The target is a bacterial acyl-CoA thioesterase: MAGSVETYRGVAYPWLCDSMGHMNTQFYAMLFDGAGFHFLAMIAPYSELAPRRLGWADVRQTTEYKHEVRGGSLLVITTRLLKVGTSSVTYLHEMRNAESGVLHSTSELVTVLFDLDARKAAPLDAAARARASTLLA

The starting binder is a nanobody, numbered sequentially along its chain: EVQLVESGGGLVQTGGSLRLSCTASGSISSLYEMGWYRQVPGTQYELVAGIIAGIITYYEDSVKGRFTISRDNAKNTLYLQMNSLKPEDTGMYYCAGREFGLWFFSWGQGTQVTVSS

Folding the sequences together gives this model.
């Protein structure tokens, strides 16, 4: 898909599955968490944010579970930037079976840049906005 | 922001053991990811061990089999059991953690571990 980037890969390890052999929501969350780290760094690297006492913080997340993941499945997450606000980004993760292409789950997030000292949203700087614009393509 | 406080560091001979503890100002069970990092002055922080969702653990290669990370929610404490200590394990050890949906870590002030030959 145009504008989508691969942000994570994983395996549905059996110990992360329920008694019916289906991956529990905890592992879905773990994979999406990893994808979020990779994707947000593409907009504003954590090495640049930490010294300025800035960080990313989620405001809204909507997750849909479309097809069950069975133990042993190979999983890939791609991420697409949907919107860039003054202090926020909206993006969509799609988790697919790496072999079959079946769409297992989606997660849409609104994440804000946050000033840790002032405890409020902070605007994206020019560098972050430039990186985000390349991802919107 | 959660406050984290480490303890249990000290001086120990090669081959000895130490157990580090980290307590949180709030409930430790609310922290999605926690870990131990170490630094020798003038170097970058090095991940030692981590725990995600209270159950998934990971370790730096040089400490595998010797160190164990664990979390006890009832005692509100994260532990690092360090066995078979070597001089290269010497450093300042920091506890770090974050809540789900926050993409930055809170850090403790550190506890010194010194392993003599």
């Amino acid at each position: 898909m145009a504008g989508s980037v691969e942000t994570y890969r994983g395996v549905a390890y059996p110990w992360l599955c329920d008694s019916m052999g289906h991956m529990n929501t905890q592992f879905y969350a773990m994979l999406f968490d990893g994808a979020g780290f990779h994707f947000l760094a593409m907009i504003a690297p954590y090495s640049e944010l930490a010294p300025r006492r800035l960080g990313w913080a989620d405001v809204r997340q909507t997750t849909e579970y479309k097809h069950e993941v069975r133990g042993g499945s190979l999983l890939v997450i791609t991420t697409r930037l949907l919107k860039v606000g003054t202090s926020s980004v909206t993006y969509l993760h799609e988790m697919r079976n790496a072999e079959s292409g079946v769409l297992h789950s989606t997660s849409e997030l609104v994440t804000v840049l946050f000033d840790l000292d002032a405890r409020k949203a902070a605007p994206l700087d020019a560098a972050a906005r430039a990186r985000a614009s390349t991802l919107l393509a | 922001e959660v406050q984290l406080v480490e303890s249990g560091g000290g001086l120990v001979q090669t081959g000895g053991s130490l157990r580090l503890s980290c307590t949180a100002s709030g409930s430790i069970s609310s922290l999605y990811e926690m870990g131990w990092y170490r630094q020798v002055p003038g170097t970058q922080y090095e991940l030692v061990a981590g725990i995600i969702a209270g159950i998934i653990t990971y370790y730096e290669d040089s400490v595998k089999g010797r160190f164990t990370i664990s979390r006890d929610n009832a005692k509100n404490t994260l532990y690092l059991q360090m066995n078979s200590l070597k001089p290269e394990d010497t450093g300042m050890y920091y506890c770090a953690g974050r809540e789900f949906g926050l993409w930055f870590f809170s850090w403790g002030q550190g506890t010194q571990v010194t392993v003599s030959s």

The site spans a helical face of the target, including Met30, Asp33 and Phe37, and a neighboring strand from Gly55 to Asp58. All structures and binding effects here are computed, not measured, and may be mistaken. Each candidate was built on the best design so far, the baseline.

The first candidate was I55L/I56V/R98S. In the binder's CDR2, Ile55 grazed target Gln26 and Ile56 rested on Met30, while CDR3's Arg98 paired with target Asp33 and leaned on Phe37. With these mutations, the binder was predicted to fall far short of the baseline. No reliable pose emerged. Serine cannot form arginine's salt bridge, a plausible cost, though the CDR2 changes may also have mattered.

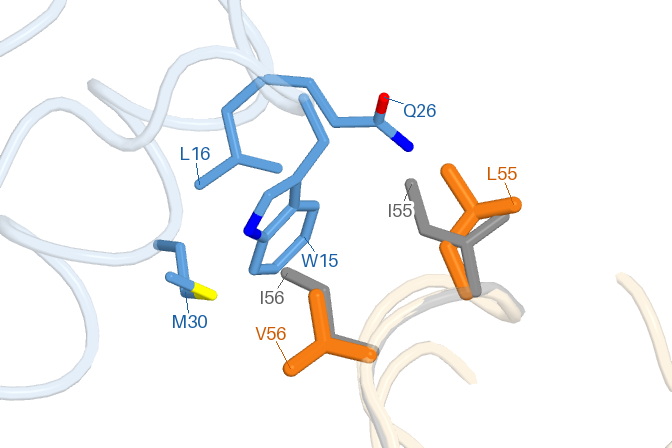
I56V and I55L overlaid on the baseline pose near target Trp15, Gln26 and Met30, with old side chains gray, new ones orange and target residues blue. Here and below, any dashes link polar atoms that lie close in one sampled model; the discussion ignores those that don't recur across predictions.

F100W/G101H changed CDR3, where Phe100 lay against target Ala29 and Asp33, and Gly101 made a backbone hydrogen bond to target Asp58. In this binder, the pair reduced predicted binding. The placement became uncertain, perhaps because both larger residues crowded the loop.

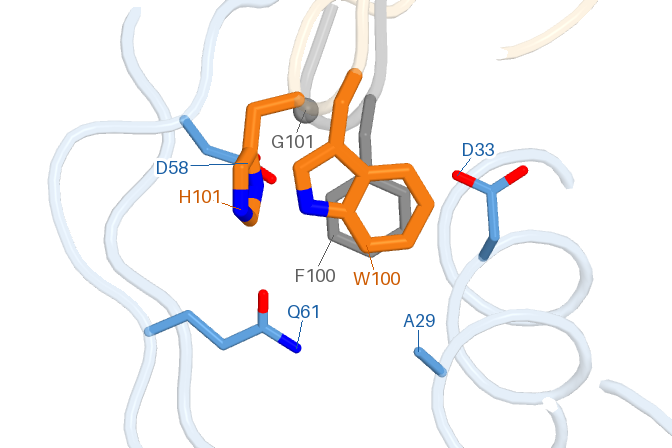
G101H and F100W near target Ala29, Asp33, Asp58 and Gln61.

Y32G/I55F/I56M combined changes at the CDR2 isoleucines, beside target Gln26 and Met30, with one at CDR1's Tyr32, which touched target Asp33. The binder ended up binding far worse in the prediction. It had no dependable pose; glycine may have loosened CDR1 while the other mutations reshaped CDR2.

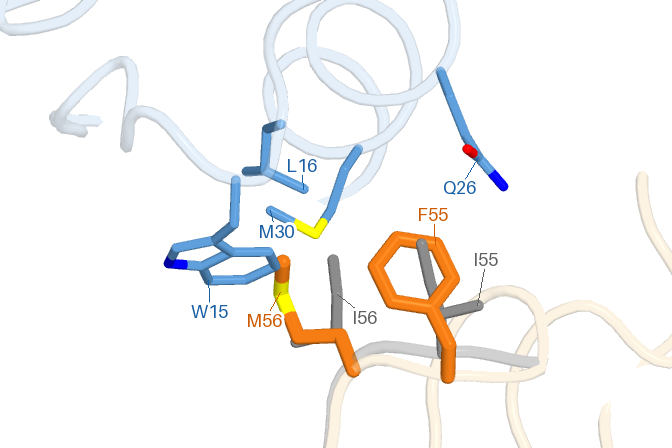
I56M and I55F overlaid on the baseline pose near target Trp15, Gln26 and Met30.

Y32S/F100V/G101E replaced the binder's Tyr32 and Phe100, both against target Asp33, and the glycine bonded to Asp58. This variant was modelled as a much worse binder than the baseline. Its position was unresolved, but shrinking the rings and bringing a negative charge near target aspartates could both have hurt.

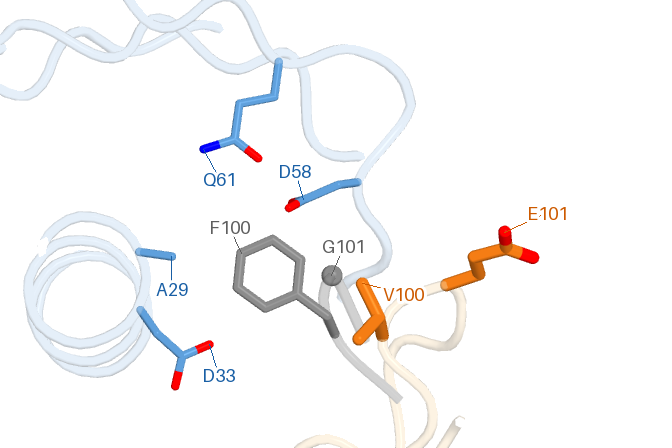
F100V and G101E overlaid on the baseline pose near target Ala29, Asp33 and Asp58.

R98H/F100W/F104Y altered the arginine paired with target Asp33, the ring on Ala29, and binder Phe104, which lay on target Gly55 and Leu116. Placed in the baseline, these mutations shifted predicted binding sharply for the worse. No trustworthy pose was found. Histidine, shorter and mostly neutral, would probably be a poor salt-bridge partner.

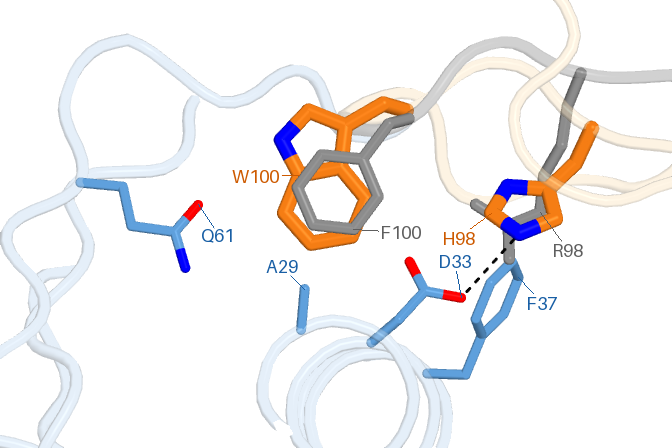
F100W and R98H near target Ala29, Asp33 and Phe37.

Y32L/W103Y changed the tyrosine on target Asp33 and the binder's Trp103. That tryptophan sat among target Asp33, Gly36, Phe37, Leu40, Trp56 and Asp58, hydrogen bonding to Asp58 and, backbone to backbone, to Trp56. With both mutations, the binder was expected to track the baseline closely, and it was not kept.

Tyr103 preserved those interactions except the Asp33 contact, suggesting that a smaller polar aromatic fits this pocket. Binder Leu32 touched target Asp33 and Met30, while binder Ile52 lost Met30.

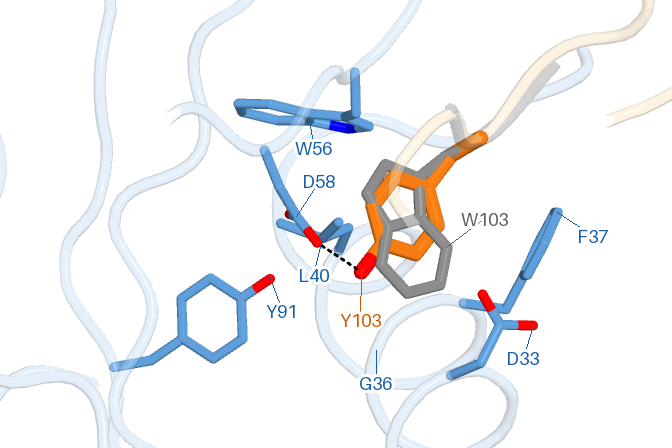
W103Y near target Gly36, Phe37, Leu40, Trp56 and Asp58.

I56R/F104H/F105Y involved the binder's Ile56 on target Met30, its Phe104 on Gly55 and Leu116, and its Phe105, which had no stable contact. The combination greatly reduced computed binding. The model could not place it firmly; charged or polar side chains may suit those greasy patches poorly.

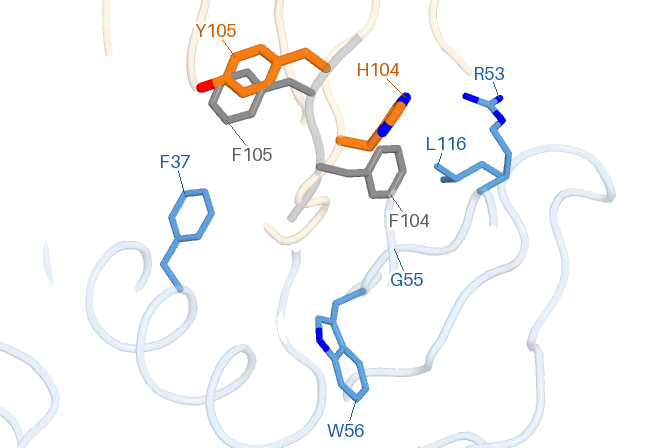
F104H and F105Y near target Phe37, Gly55, Trp56 and Leu116.

Y32L/I55P/I56L returned to the binder residues beside target Asp33, Gln26 and Met30. Predicted binding ended up far weaker, with no convincing pose. Because Y32L had appeared in a neutral candidate, suspicion falls on CDR2, where proline could have distorted the backbone.

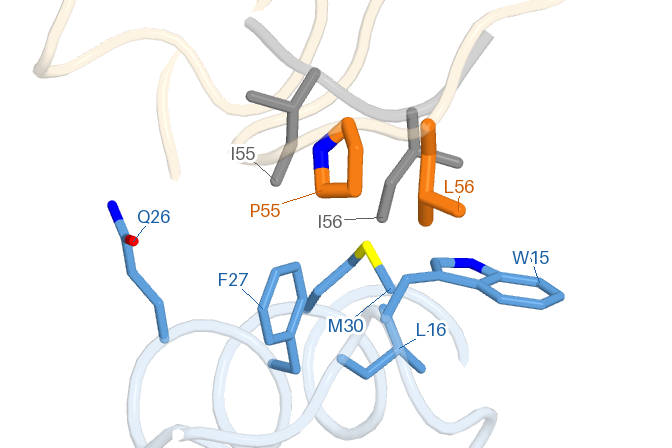
I56L and I55P near target Trp15, Gln26, Phe27 and Met30.

Y32N/F100H/G101T again changed the binder's rings on target Asp33 and its glycine beside Asp58. The variant was predicted to be a far worse binder than the baseline. Its docking was uncertain. Branched threonine may not accommodate a turn that glycine allows, although the ring changes could also be responsible.

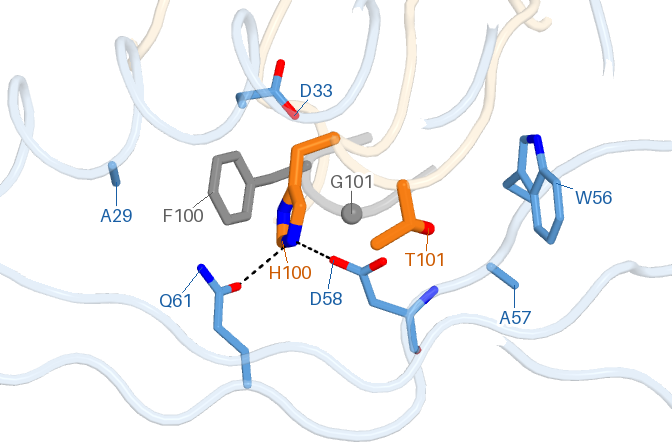
F100H and G101T near target Ala29, Asp33 and Asp58.

L102M/W103Q changed binder Leu102, which rested on target Ala57, and the tryptophan between helix and strand. In the baseline, the pair shifted predicted binding favorably, and this candidate became the new baseline.

Met102 stayed on Ala57. Gln103 kept target Phe37 and the backbone bond to Trp56, and added a hydrogen bond to the backbone of Gly36. It gave up Asp33, Leu40 and Asp58, and binder Tyr32 also left Asp33. The new bond may have compensated, but neither mutation was tested alone.

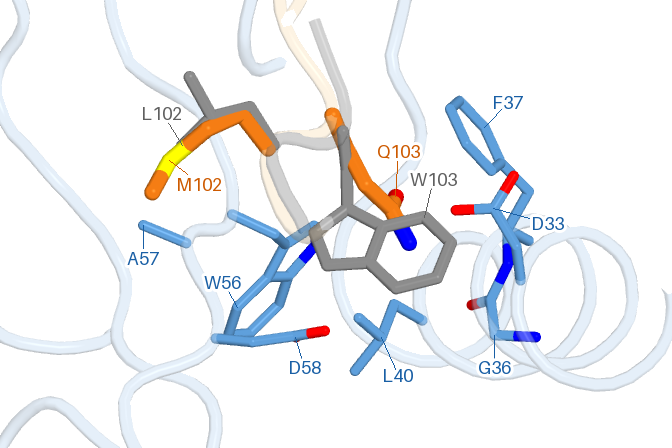
W103Q and L102M near target Gly36, Phe37, Trp56 and Ala57.

A53D/I56V/F100I came next. Binder Ala53 skimmed target Gln26, Ile56 now lay on Phe27 and Met30, and Phe100 covered Ala29 and Asp33. With these mutations, the binder was expected to underperform the baseline.

Asp53 remained at the edge of Gln26, Val56 only brushed Phe27, and Ile100 only brushed its old partners. The smaller side chains probably loosened the packing, even though Gln103 picked up target Leu40.

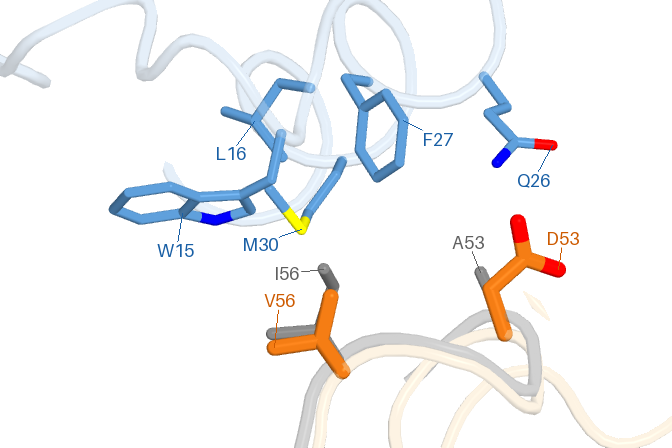
I56V and A53D near target Gln26, Phe27 and Met30.

F100L/G101A/Q103E changed the CDR3 residues meeting target Ala29 and Asp33, Asp58, and the pocket at Gly36. Together they cut modelled binding severely, leaving no reliable pose. Charged glutamate cannot donate glutamine's side-chain hydrogen bond and would sit near target aspartates, which may explain part of the loss.

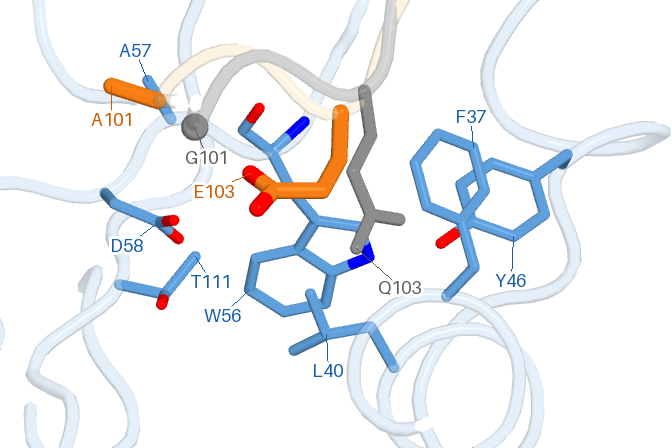
Q103E and G101A near target Phe37, Leu40, Trp56 and Asp58.

Y58H/M102L/Q103Y changed binder Tyr58, which had no lasting target contact, restored leucine beside target Ala57, and replaced the glutamine bonded to Gly36. The binder ended up with better predicted binding and became the baseline.

Tyr103 nestled against target Gly36, Phe37, Leu40, Trp56, Asp58 and Thr111, kept the backbone bond and regained a hydrogen bond to Asp58. Leu102 held Ala57, His58 stayed clear of the target, and binder Glu1 gained a salt bridge to target Arg53. A fuller pocket is a plausible reason, though tyrosine there had brought no net gain alongside Y32L.

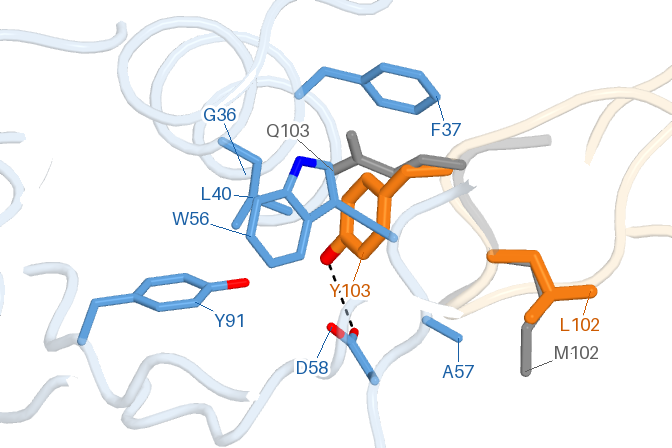
Q103Y and M102L near target Phe37, Leu40, Trp56, Ala57 and Asp58.

I52F/I56V/Y103L changed the pocket tyrosine, binder Ile52, which just reached target Met30, and Ile56, now against target Trp15, Phe27 and Met30. This variant was computed to be a much worse binder than the baseline.

Phe52 settled onto Met30 as Val56 left it, and binder Phe100 lost Asp33. Leu103 retained target Phe37, Leu40 and the Trp56 backbone bond but lost Gly36, Thr111 and Asp58. Hydrophobic packing without a side-chain hydrogen bond may be insufficient here.

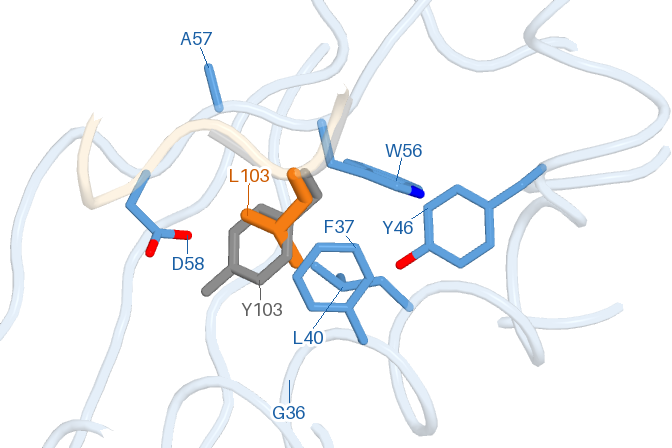
Y103L near target Gly36, Phe37, Leu40, Trp56 and Asp58.

I56W/Y103S/F105T replaced the isoleucine on target Trp15, Phe27 and Met30, the pocket tyrosine, and the binder's unengaged Phe105. These mutations moved predicted binding steeply downward, and the pose was undetermined. Serine would probably leave the pocket largely empty, while tryptophan might crowd CDR2.

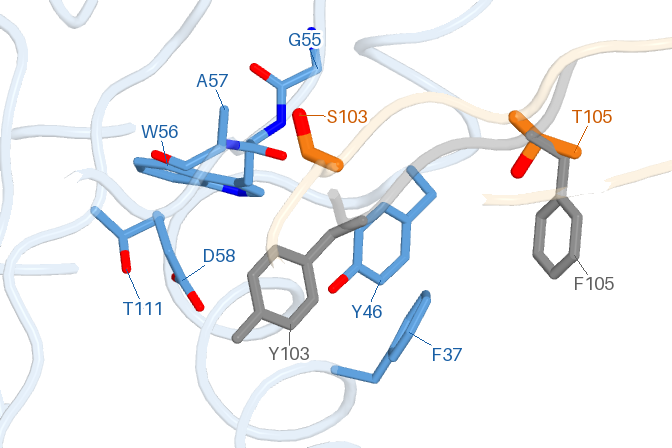
Y103S and F105T overlaid on the baseline pose near target Phe37, Trp56 and Asp58.

I52L/T57F/F105Y changed binder Ile52, at the edge of target Met30, along with Thr57 and Phe105, neither in steady contact. With these included, the binder was predicted to outbind the baseline, and it was kept.

Leu52 sat against Met30, Tyr105 grazed target Phe37, and Phe57 made no persistent contact. Binder Tyr32 regained Asp33 and Ile55 gained Trp15, while Ile56 lost Phe27 and Met30, and Phe100 lost Asp33. CDR2 seems to have resettled, but these trades do not clearly explain the gain.

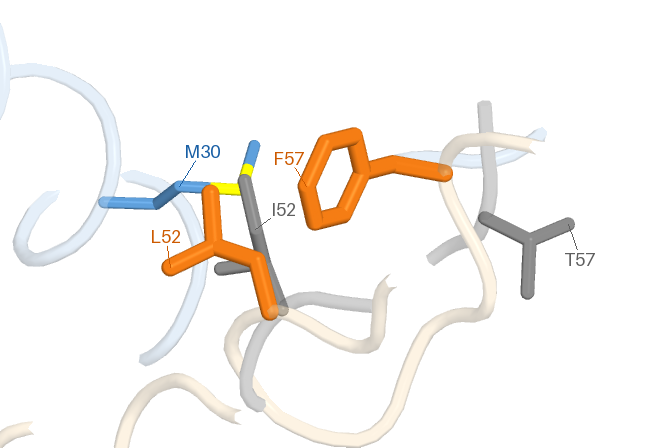
I52L and T57F with target Met30.

That candidate was the best overall, with a confidently modelled interface and far better predicted binding than the start. It carried I52L/T57F/Y58H/W103Y/F105Y: EVQLVESGGGLVQTGGSLRLSCTASGSISSLYEMGWYRQVPGTQYELVAGILAGIIFHYEDSVKGRFTISRDNAKNTLYLQMNSLKPEDTGMYYCAGREFGLYFYSWGQGTQVTVSS

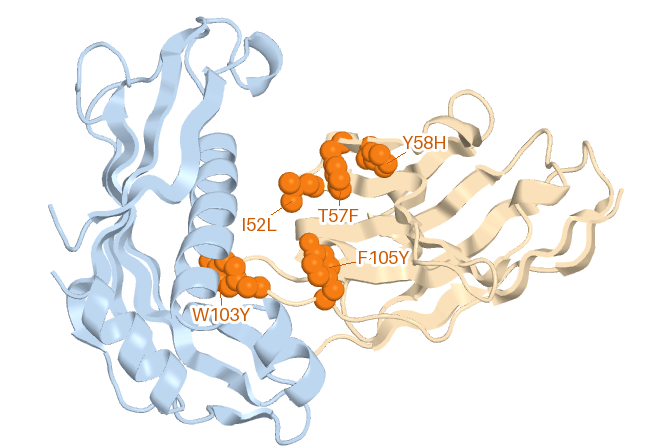
The final complex, with the target pale blue, the binder pale orange and side chains that differ from the start as orange spheres.

The predictions favor a CDR3 that bonds backbone to backbone with the target's strand through Gly101 and position 103. That position appears to want a side chain that both packs against target Phe37 and Trp56 and donates a hydrogen bond: tyrosine, tryptophan or glutamine. Around it, they favor Arg98 opposite target Asp33, Phe100 on Ala29, leucine or methionine at 102 on Ala57, and Phe104 on Gly55 and Leu116. Outside CDR3, the best design set Tyr32 on target Asp33, Leu52 on Met30, and Ile55 on Trp15 and Phe27.

Mutations always came in groups, so the cautions are tentative. The predictions disfavored every candidate that replaced the binder's Ile55, Ile56, Arg98, Phe100, Gly101 or Phe104, put glycine, serine or asparagine at 32, or put leucine, serine or glutamate at 103.